Q: The target is the viral replisome organizer, with this sequence: MAEKRMFSAKIIESDAFLDIPATAQMLYFHICMNADDDGFVNNPRKIIRMCGASDDDLKILIDSRFLLSFDSGVVLVKHWRIHNYIPPDRYKPSCYVDEKGKVGLKQNGAYTTDPKKMVSPVEGNPKKSCYDKEIKLDKR
The starting minibinder is: SIKEDLERLEKRKKEMDAEIRIILNAIKNVRKNSKKDRSLSSLKRSHIQLSSIRDLAEYFLSMEDDKDARALLKLSKRARKKVKEAIDAH

Backbone model:
Amino acid sequence: MAEKRMFSAKIIESDAFLDIPATAQMLYFHICMNADDDGFVNNPRKIIRMCGASDDDLKILIDSRFLLSFDSGVVLVKHWRIHNYIPPDRYKPSCYVDEKGKVGLKQNGAYTTDPKKMVSPVEGNPKKSCYDKEIKLDKR
Amino acid sequence: SIKEDLERLEKRKKEMDAEIRIILNAIKNVRKNSKKDRSLSSLKRSHIQLSSIRDLAEYFLSMEDDKDARALLKLSKRARKKVKEAIDAH
């Protein structure tokens, strides 16, 4: 996870990103550092506490469309594929197969959950090895 | 002093990569808030925030050496120490 933390200037120098509070900007970086290779984070509240951020900072990131949220509490870095390229031989597919199944790619390569904006599926719905978290995570 | 170092780094801001400029601004924001609100809870929050900024600076340095990131890492540690001293004196 920590090995592949690129940040596109197109995103972090944008007016939209520069206009959110510094605490939300720091939270975003730490979420990206802790995301899996598809850009998912399963417990953003832990990261909020580690940064000294607030629930409002997370809401700002979701409302400003830097993160996508799911009913499970999982969040997704919307611009993950714009920030990062992970070579196929190093790529570790996300365990969040249900959430990933709801996501597509926009023409600009960002993730979306809006079917009207999707131009392609996210490639495949790969599974993690079931031995990693069998008790806690279903292989879905 | 921390103020003098921040002013020197501010003059270099245009030469920094975007992620490094954002670290500079984050330190400035925490210092502003910790000077404005001296309550124990605010100081403790500032200490946590400076710890996370230090960790982010260390992360960027692990990927690429950068003289401004090195300066900001040292500055975040110094600012964090000053906030800790204020907490302990409370």

A: All structures and changes in binding described here come from computational prediction, with nothing measured in a lab.

Q: What does D55T, in the binder's second helix, do in the first round?

A: It is expected to help. Aspartate only grazes the target's H30, whereas threonine rests against it, perhaps because its methyl group suits the ring. Binder L56 also reaches H30, and binder R45 and I48 gain contact with the target's G52 and C51. This design becomes the parent, the base for further mutations.

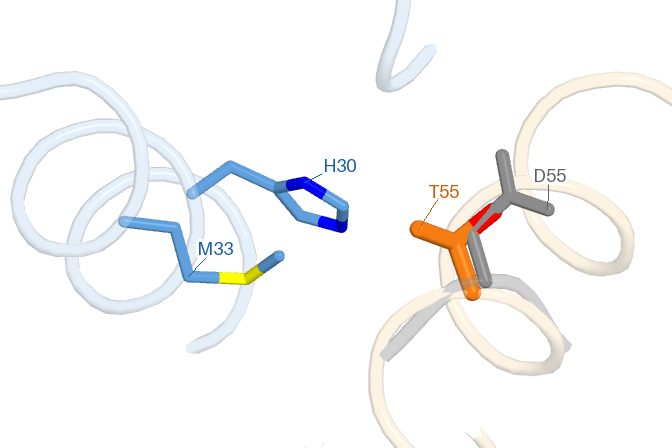
D55T beside target H30 and M33, with the old side chain gray, the new one orange and target residues blue. These views use one predicted model apiece and draw its polar contacts as dashes; the description keeps to bonds found in a majority of the models.

Q: What about Y59I, one turn along that helix?

A: The modelled interaction gets much weaker, with no reliable placement for the binder. Tyrosine hydrogen-bonds to the backbone of target E3 and R5 and lies against R5 and M33. Isoleucine, shorter and lacking a hydroxyl, probably cannot do both jobs.

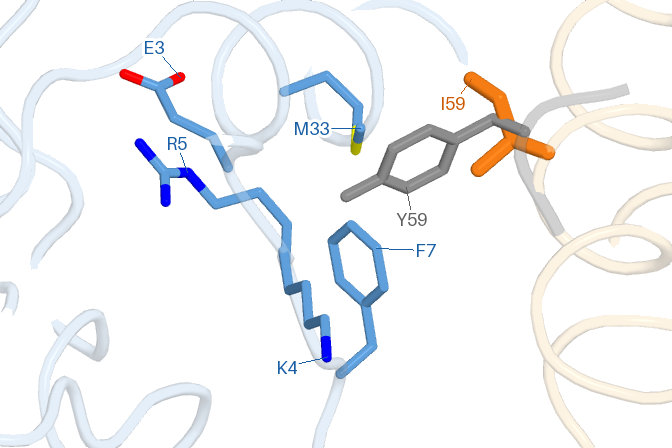
Y59I with target E3, K4, R5, F7 and M33.

Q: And E19F and A26D in the first helix, together with T55L?

A: They are expected to hurt badly. Binder F19 gains contact with the target's F7 and F29, but L55 only skims H30. Binder D26 puts a charge against the target's A22 and M26, where alanine met M26 alone. That charge on a nonpolar surface is a plausible cost, though the mutations cannot be separated.

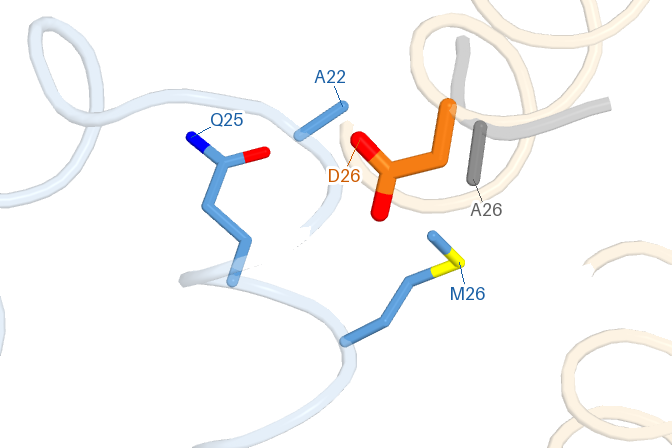
A26D with target A22, Q25 and M26.

Q: How does the combination of E19D, L56T and Y59K fare?

A: Predicted binding falls sharply, and the binder's position becomes uncertain. Its E19 has little contact to lose, but its L56 sits among the target's M26, F29, H30 and M33. Threonine would fill less of that hydrophobic patch, while lysine gives up the aromatic ring of binder Y59.

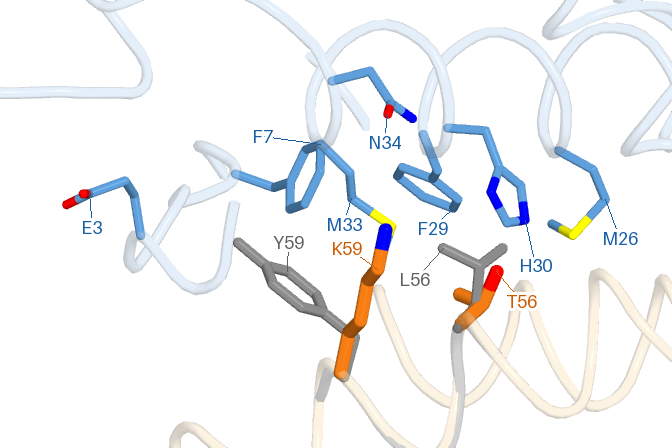
Y59K and L56T, laid onto the parent's pose, near target E3, F7, M26, F29, H30 and M33.

Q: What happens with I22R alone?

A: It greatly weakens the modelled interaction, leaving no dependable binding mode. In the parent, this first-helix isoleucine nestles among the target's F17, L18, Q25 and F29. A long, charged arginine is probably hard to bury in such mostly nonpolar surroundings.

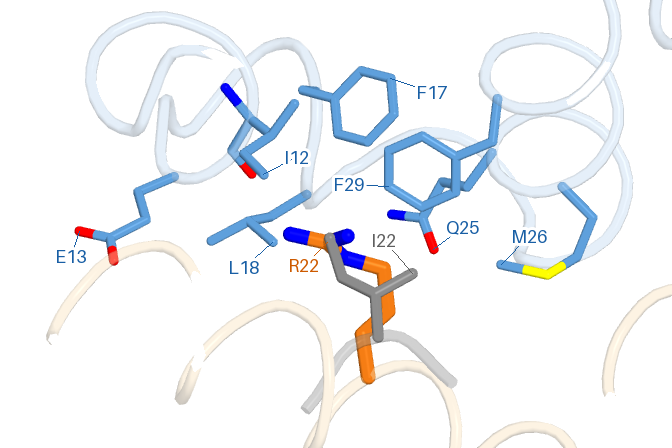
I22R, laid onto the parent's pose, among target F17, L18, Q25 and F29.

Q: Suppose a round brings A18N, E19L and Y59R.

A: A large loss is predicted, and the complex cannot be modelled with confidence. Binder A18 lies against the target's I12 and E13, where asparagine may be too large or polar. Arginine can donate hydrogen bonds but has a different shape from tyrosine. The part played by binder L19 is unknown.

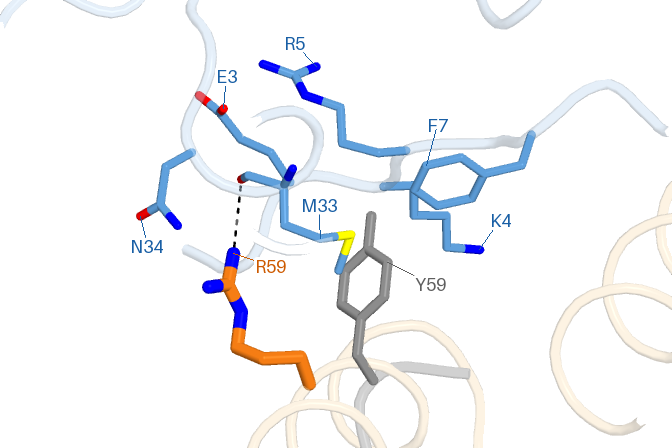
Y59R with target E3, K4, R5, F7 and M33.

Q: What do R21Y, T55N and M63K do together?

A: They are expected to hurt. Binder R21 forms a salt bridge with the target's E13, and binder M63 leans on K4; neither replacement holds a lasting contact. Binder N55 hardly reaches the target's H30, and the contacts gained by binder I48 and L56 in the first round disappear. Several losses may be adding up.

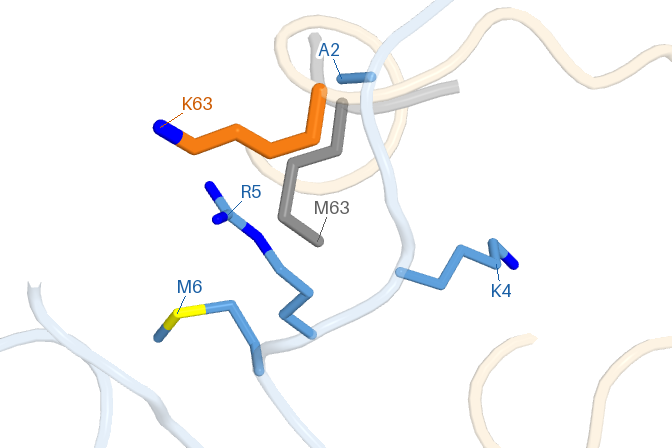
M63K with target A2, K4, R5 and M6.

Q: And R45F, in the second helix?

A: The modelled interaction becomes far weaker, and no trustworthy arrangement emerges. Arginine lies against the target's loop residue G52 and hydrogen-bonds to its backbone. Phenylalanine's side chain cannot make that bond, which suggests this loop wants a polar partner.

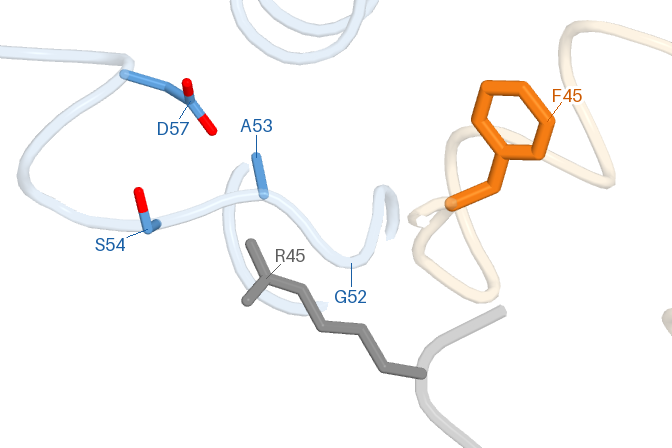
R45F, laid onto the parent's pose, near target G52, A53, S54 and D57.

Q: What comes of E19V, S52G and S62Y?

A: The modelled interaction gets much stronger. Valine trades glutamate's charge and faint contacts for a nonpolar contact with the target's F7. Glycine keeps the backbone hydrogen bond to target H30 while shedding serine's contacts with H30 and C51, possibly easing a tight fit. Tyrosine, like serine before it, only brushes target K4.

Binder K14 now meets the target's A9, and binder E15 meets F7 and S8, though binder R45 rests less on the target's G52. No single mutation can take the credit, and all three pass into the new parent.

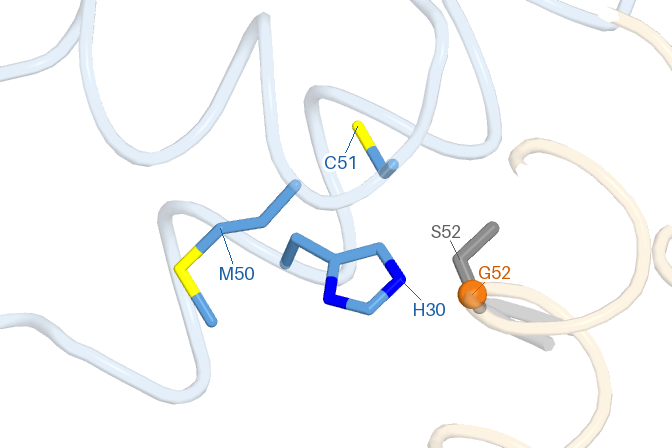
S52G with target H30, M50 and C51.

Q: How about I23M, Q49H and L56S?

A: These are expected to hurt greatly, and the binder sits differently. Its residues 23 and 56 both keep the target's M26 but lose F29, and serine also loses H30 and M33. Histidine touches target M50 in place of glutamine's hydrogen bond to the G52 backbone. Shrinking the central leucine may be one cause of the shift.

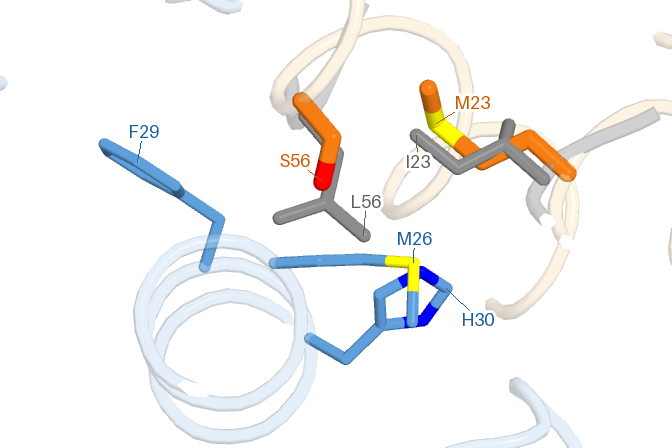
L56S and I23M, with the old binder laid onto the new pose, near target M26, F29 and H30.

Q: What about V19F, G52S and Y59W?

A: Predicted binding is about unchanged, so the parent stays. Binder F19 adds target F29 to its F7 contact, and serine again touches target H30 and C51. Tryptophan loses the hydrogen bond to target R5 but covers R5, F7 and M33. Meanwhile binder E15 and F60 lose the target's F7, and binder L56 loses M26. Gains and losses may cancel, and a large aromatic ring seems to matter more at binder position 59 than the hydroxyl.

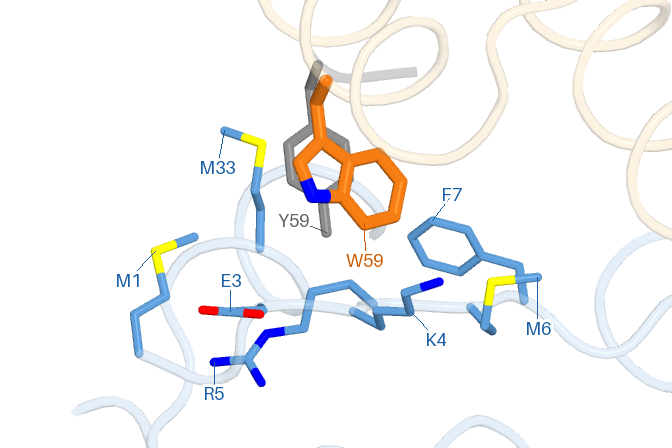
Y59W with target K4, R5, M6, F7 and M33.

Q: Where do A18N, V19T and A26V lead?

A: To a much weaker modelled interaction, with no well-defined placement. Both binder alanines grow, one against the target's I12 and E13, the other against M26, and threonine brings a hydroxyl to the contact with F7. Crowding or polarity could be responsible. A18N again accompanies a large loss, but again not alone.

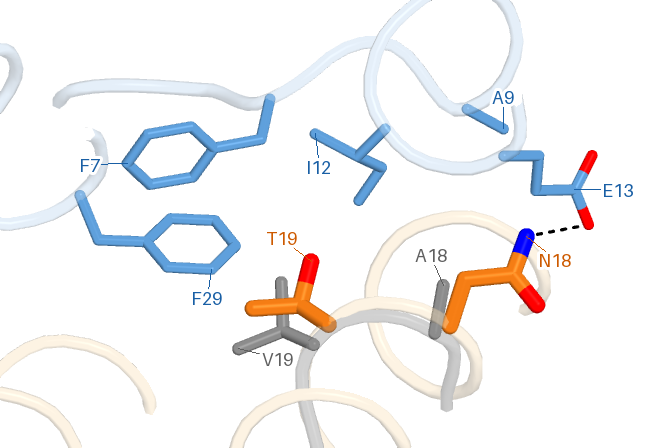
A18N and V19T with target F7, A9, I12, E13 and F29.

Q: And K14P, I23V and T55M?

A: Expect these to hurt considerably; the binder finds no convincing position. Proline could distort the first helix where lysine meets the target's A9. Valine has less reach than isoleucine toward target M26 and F29, and methionine replaces the compact threonine beside H30. Any of these could contribute.

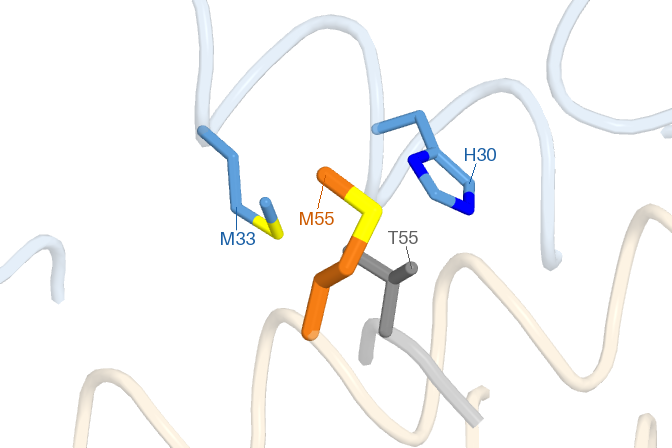
T55M, laid onto the parent's pose, near target H30 and M33.

Q: What is the effect of E15F, A18Y and F60V?

A: Modelled binding drops steeply, and the docking is unreliable. Bulky rings replace the glutamate beside target F7 and S8 and the alanine beside I12 and E13, where room may be short. Valine also removes the binder's aromatic contact from position 60 to target F7.

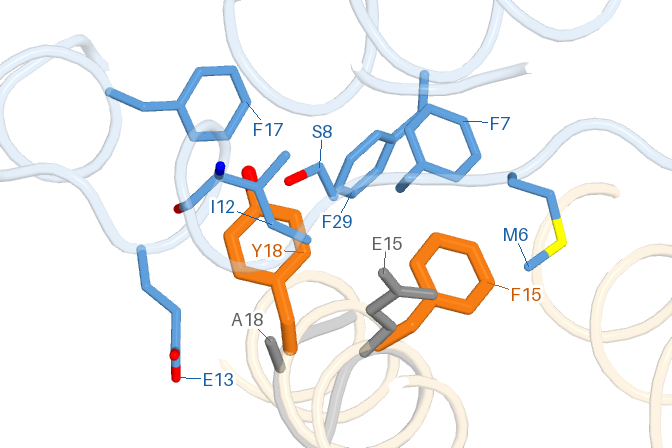
A18Y and E15F, laid onto the parent's pose, near target F7, S8, I12 and E13.

Q: What does G52T do by itself?

A: It is expected to hurt a great deal. Threonine keeps glycine's backbone hydrogen bond to the target's H30 and adds contacts with H30 and C51. Serine makes those same contacts and appears tolerated, so contacts alone do not explain this. Threonine's branched side chain may be too bulky here.

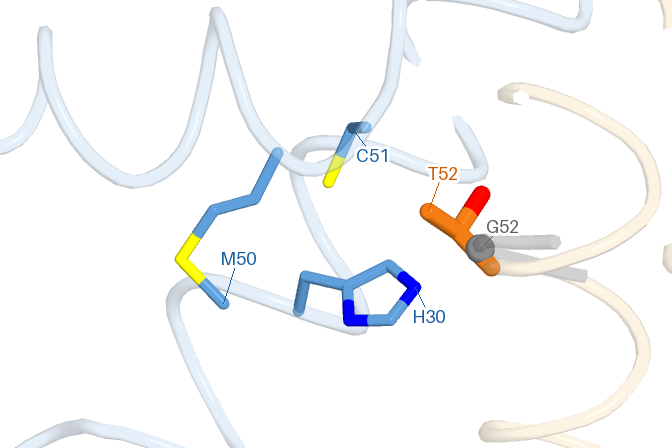
G52T with target H30, M50 and C51.

Q: How do E15D, N29F and Y62S turn out?

A: The modelled interaction strengthens. Aspartate keeps glutamate's contacts with target F7 and S8 and adds a hydrogen bond to the A9 backbone, perhaps helped by its shorter reach. The binder's new F29 settles against target A22, which asparagine only grazed. Binder position 62 returns to serine, still scarcely touching target K4.

Binder A18 also gains the target's A9, binder M63 gains M6, and binder R45 hydrogen-bonds to the A53 backbone, while binder L56 loses M26. The credit cannot be divided, and all three mutations are carried forward.

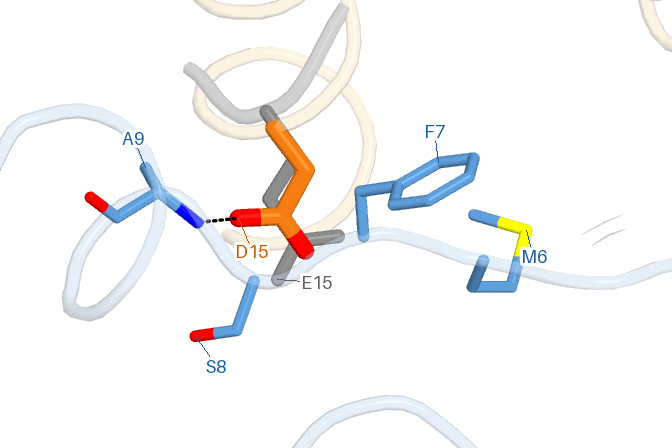
E15D with target M6, F7, S8 and A9.

Q: What about R45K, I48P and I53R, all in the second helix?

A: The prediction is far weaker binding, with no secure placement. Lysine may not reproduce arginine's hydrogen bonds to the target's G52 and A53 backbone. Proline could bend the helix where isoleucine meets target C51 and G52, and the new arginine puts a charge where another isoleucine touches M26.

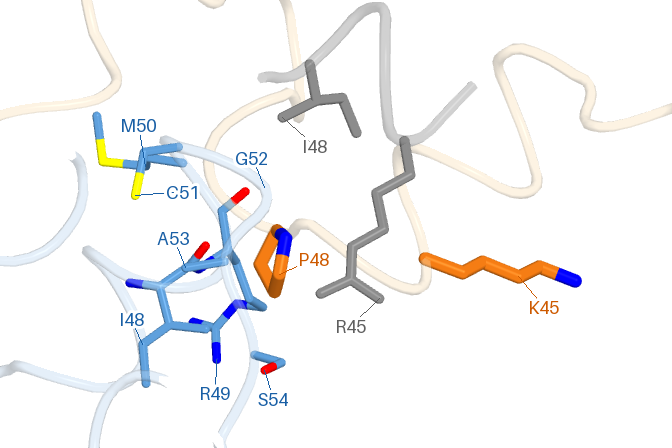
I48P and R45K, laid onto the parent's pose, near target C51, G52 and A53.

Q: And I23Q, Q49L and L56E?

A: They are expected to hurt severely, leaving the binding mode unresolved. Glutamine and glutamate replace hydrophobic side chains facing the target's M26, F29, H30 and M33, while leucine removes a side chain that can hydrogen-bond to the target's G52 backbone. Polarity seems mismatched in both regions.

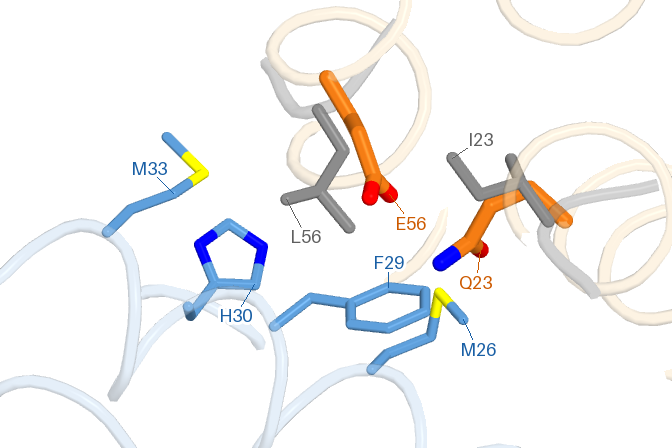
L56E and I23Q, laid onto the parent's pose, near target M26, F29, H30 and M33.

Q: Which design comes out best overall?

A: The one carrying E15D, E19V, N29F, S52G and D55T, which has a confidently modelled interface and is predicted to bind far more strongly than the start: SIKEDLERLEKRKKDMDAVIRIILNAIKFVRKNSKKDRSLSSLKRSHIQLSGIRTLAEYFLSMEDDKDARALLKLSKRARKKVKEAIDAH

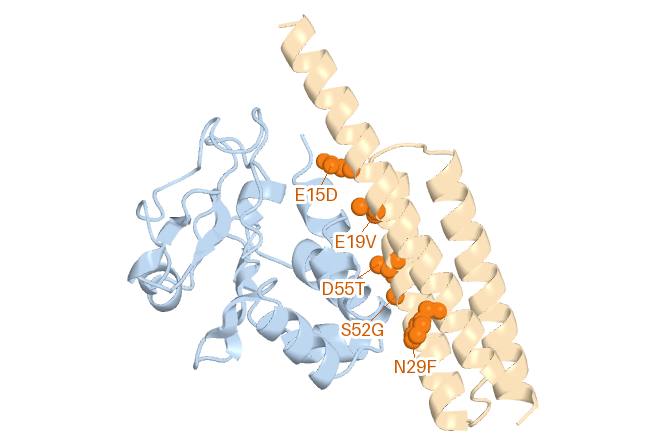
The whole final complex, with the target pale blue, the binder pale orange and side chains that differ from the start as orange spheres.

Q: What does this target want from a binder?

A: The predictions favor a hydrophobic center, with binder I22, I23, I53 and L56 covering the surface around the target's F17, M26, F29 and M33. Binder V19 and F60 meet target F7, and binder position 59 suits a large aromatic side chain. Compact residues are favored at binder positions 18, 26 and 52, with threonine at 55 beside target H30.

Around that center, binder R45 and Q49 hydrogen-bond to the target's G52 loop, binder D15 to the A9 backbone, and binder R21 pairs with target E13. The clearest single-mutation evidence concerns binder positions 22, 45, 52, 55 and 59; the rest depends on contacts and combined mutations. The predictions argue against charge in the hydrophobic center, branching at binder position 52, losing the ring at 59 or the arginine at 45, and, less certainly, proline within either helix.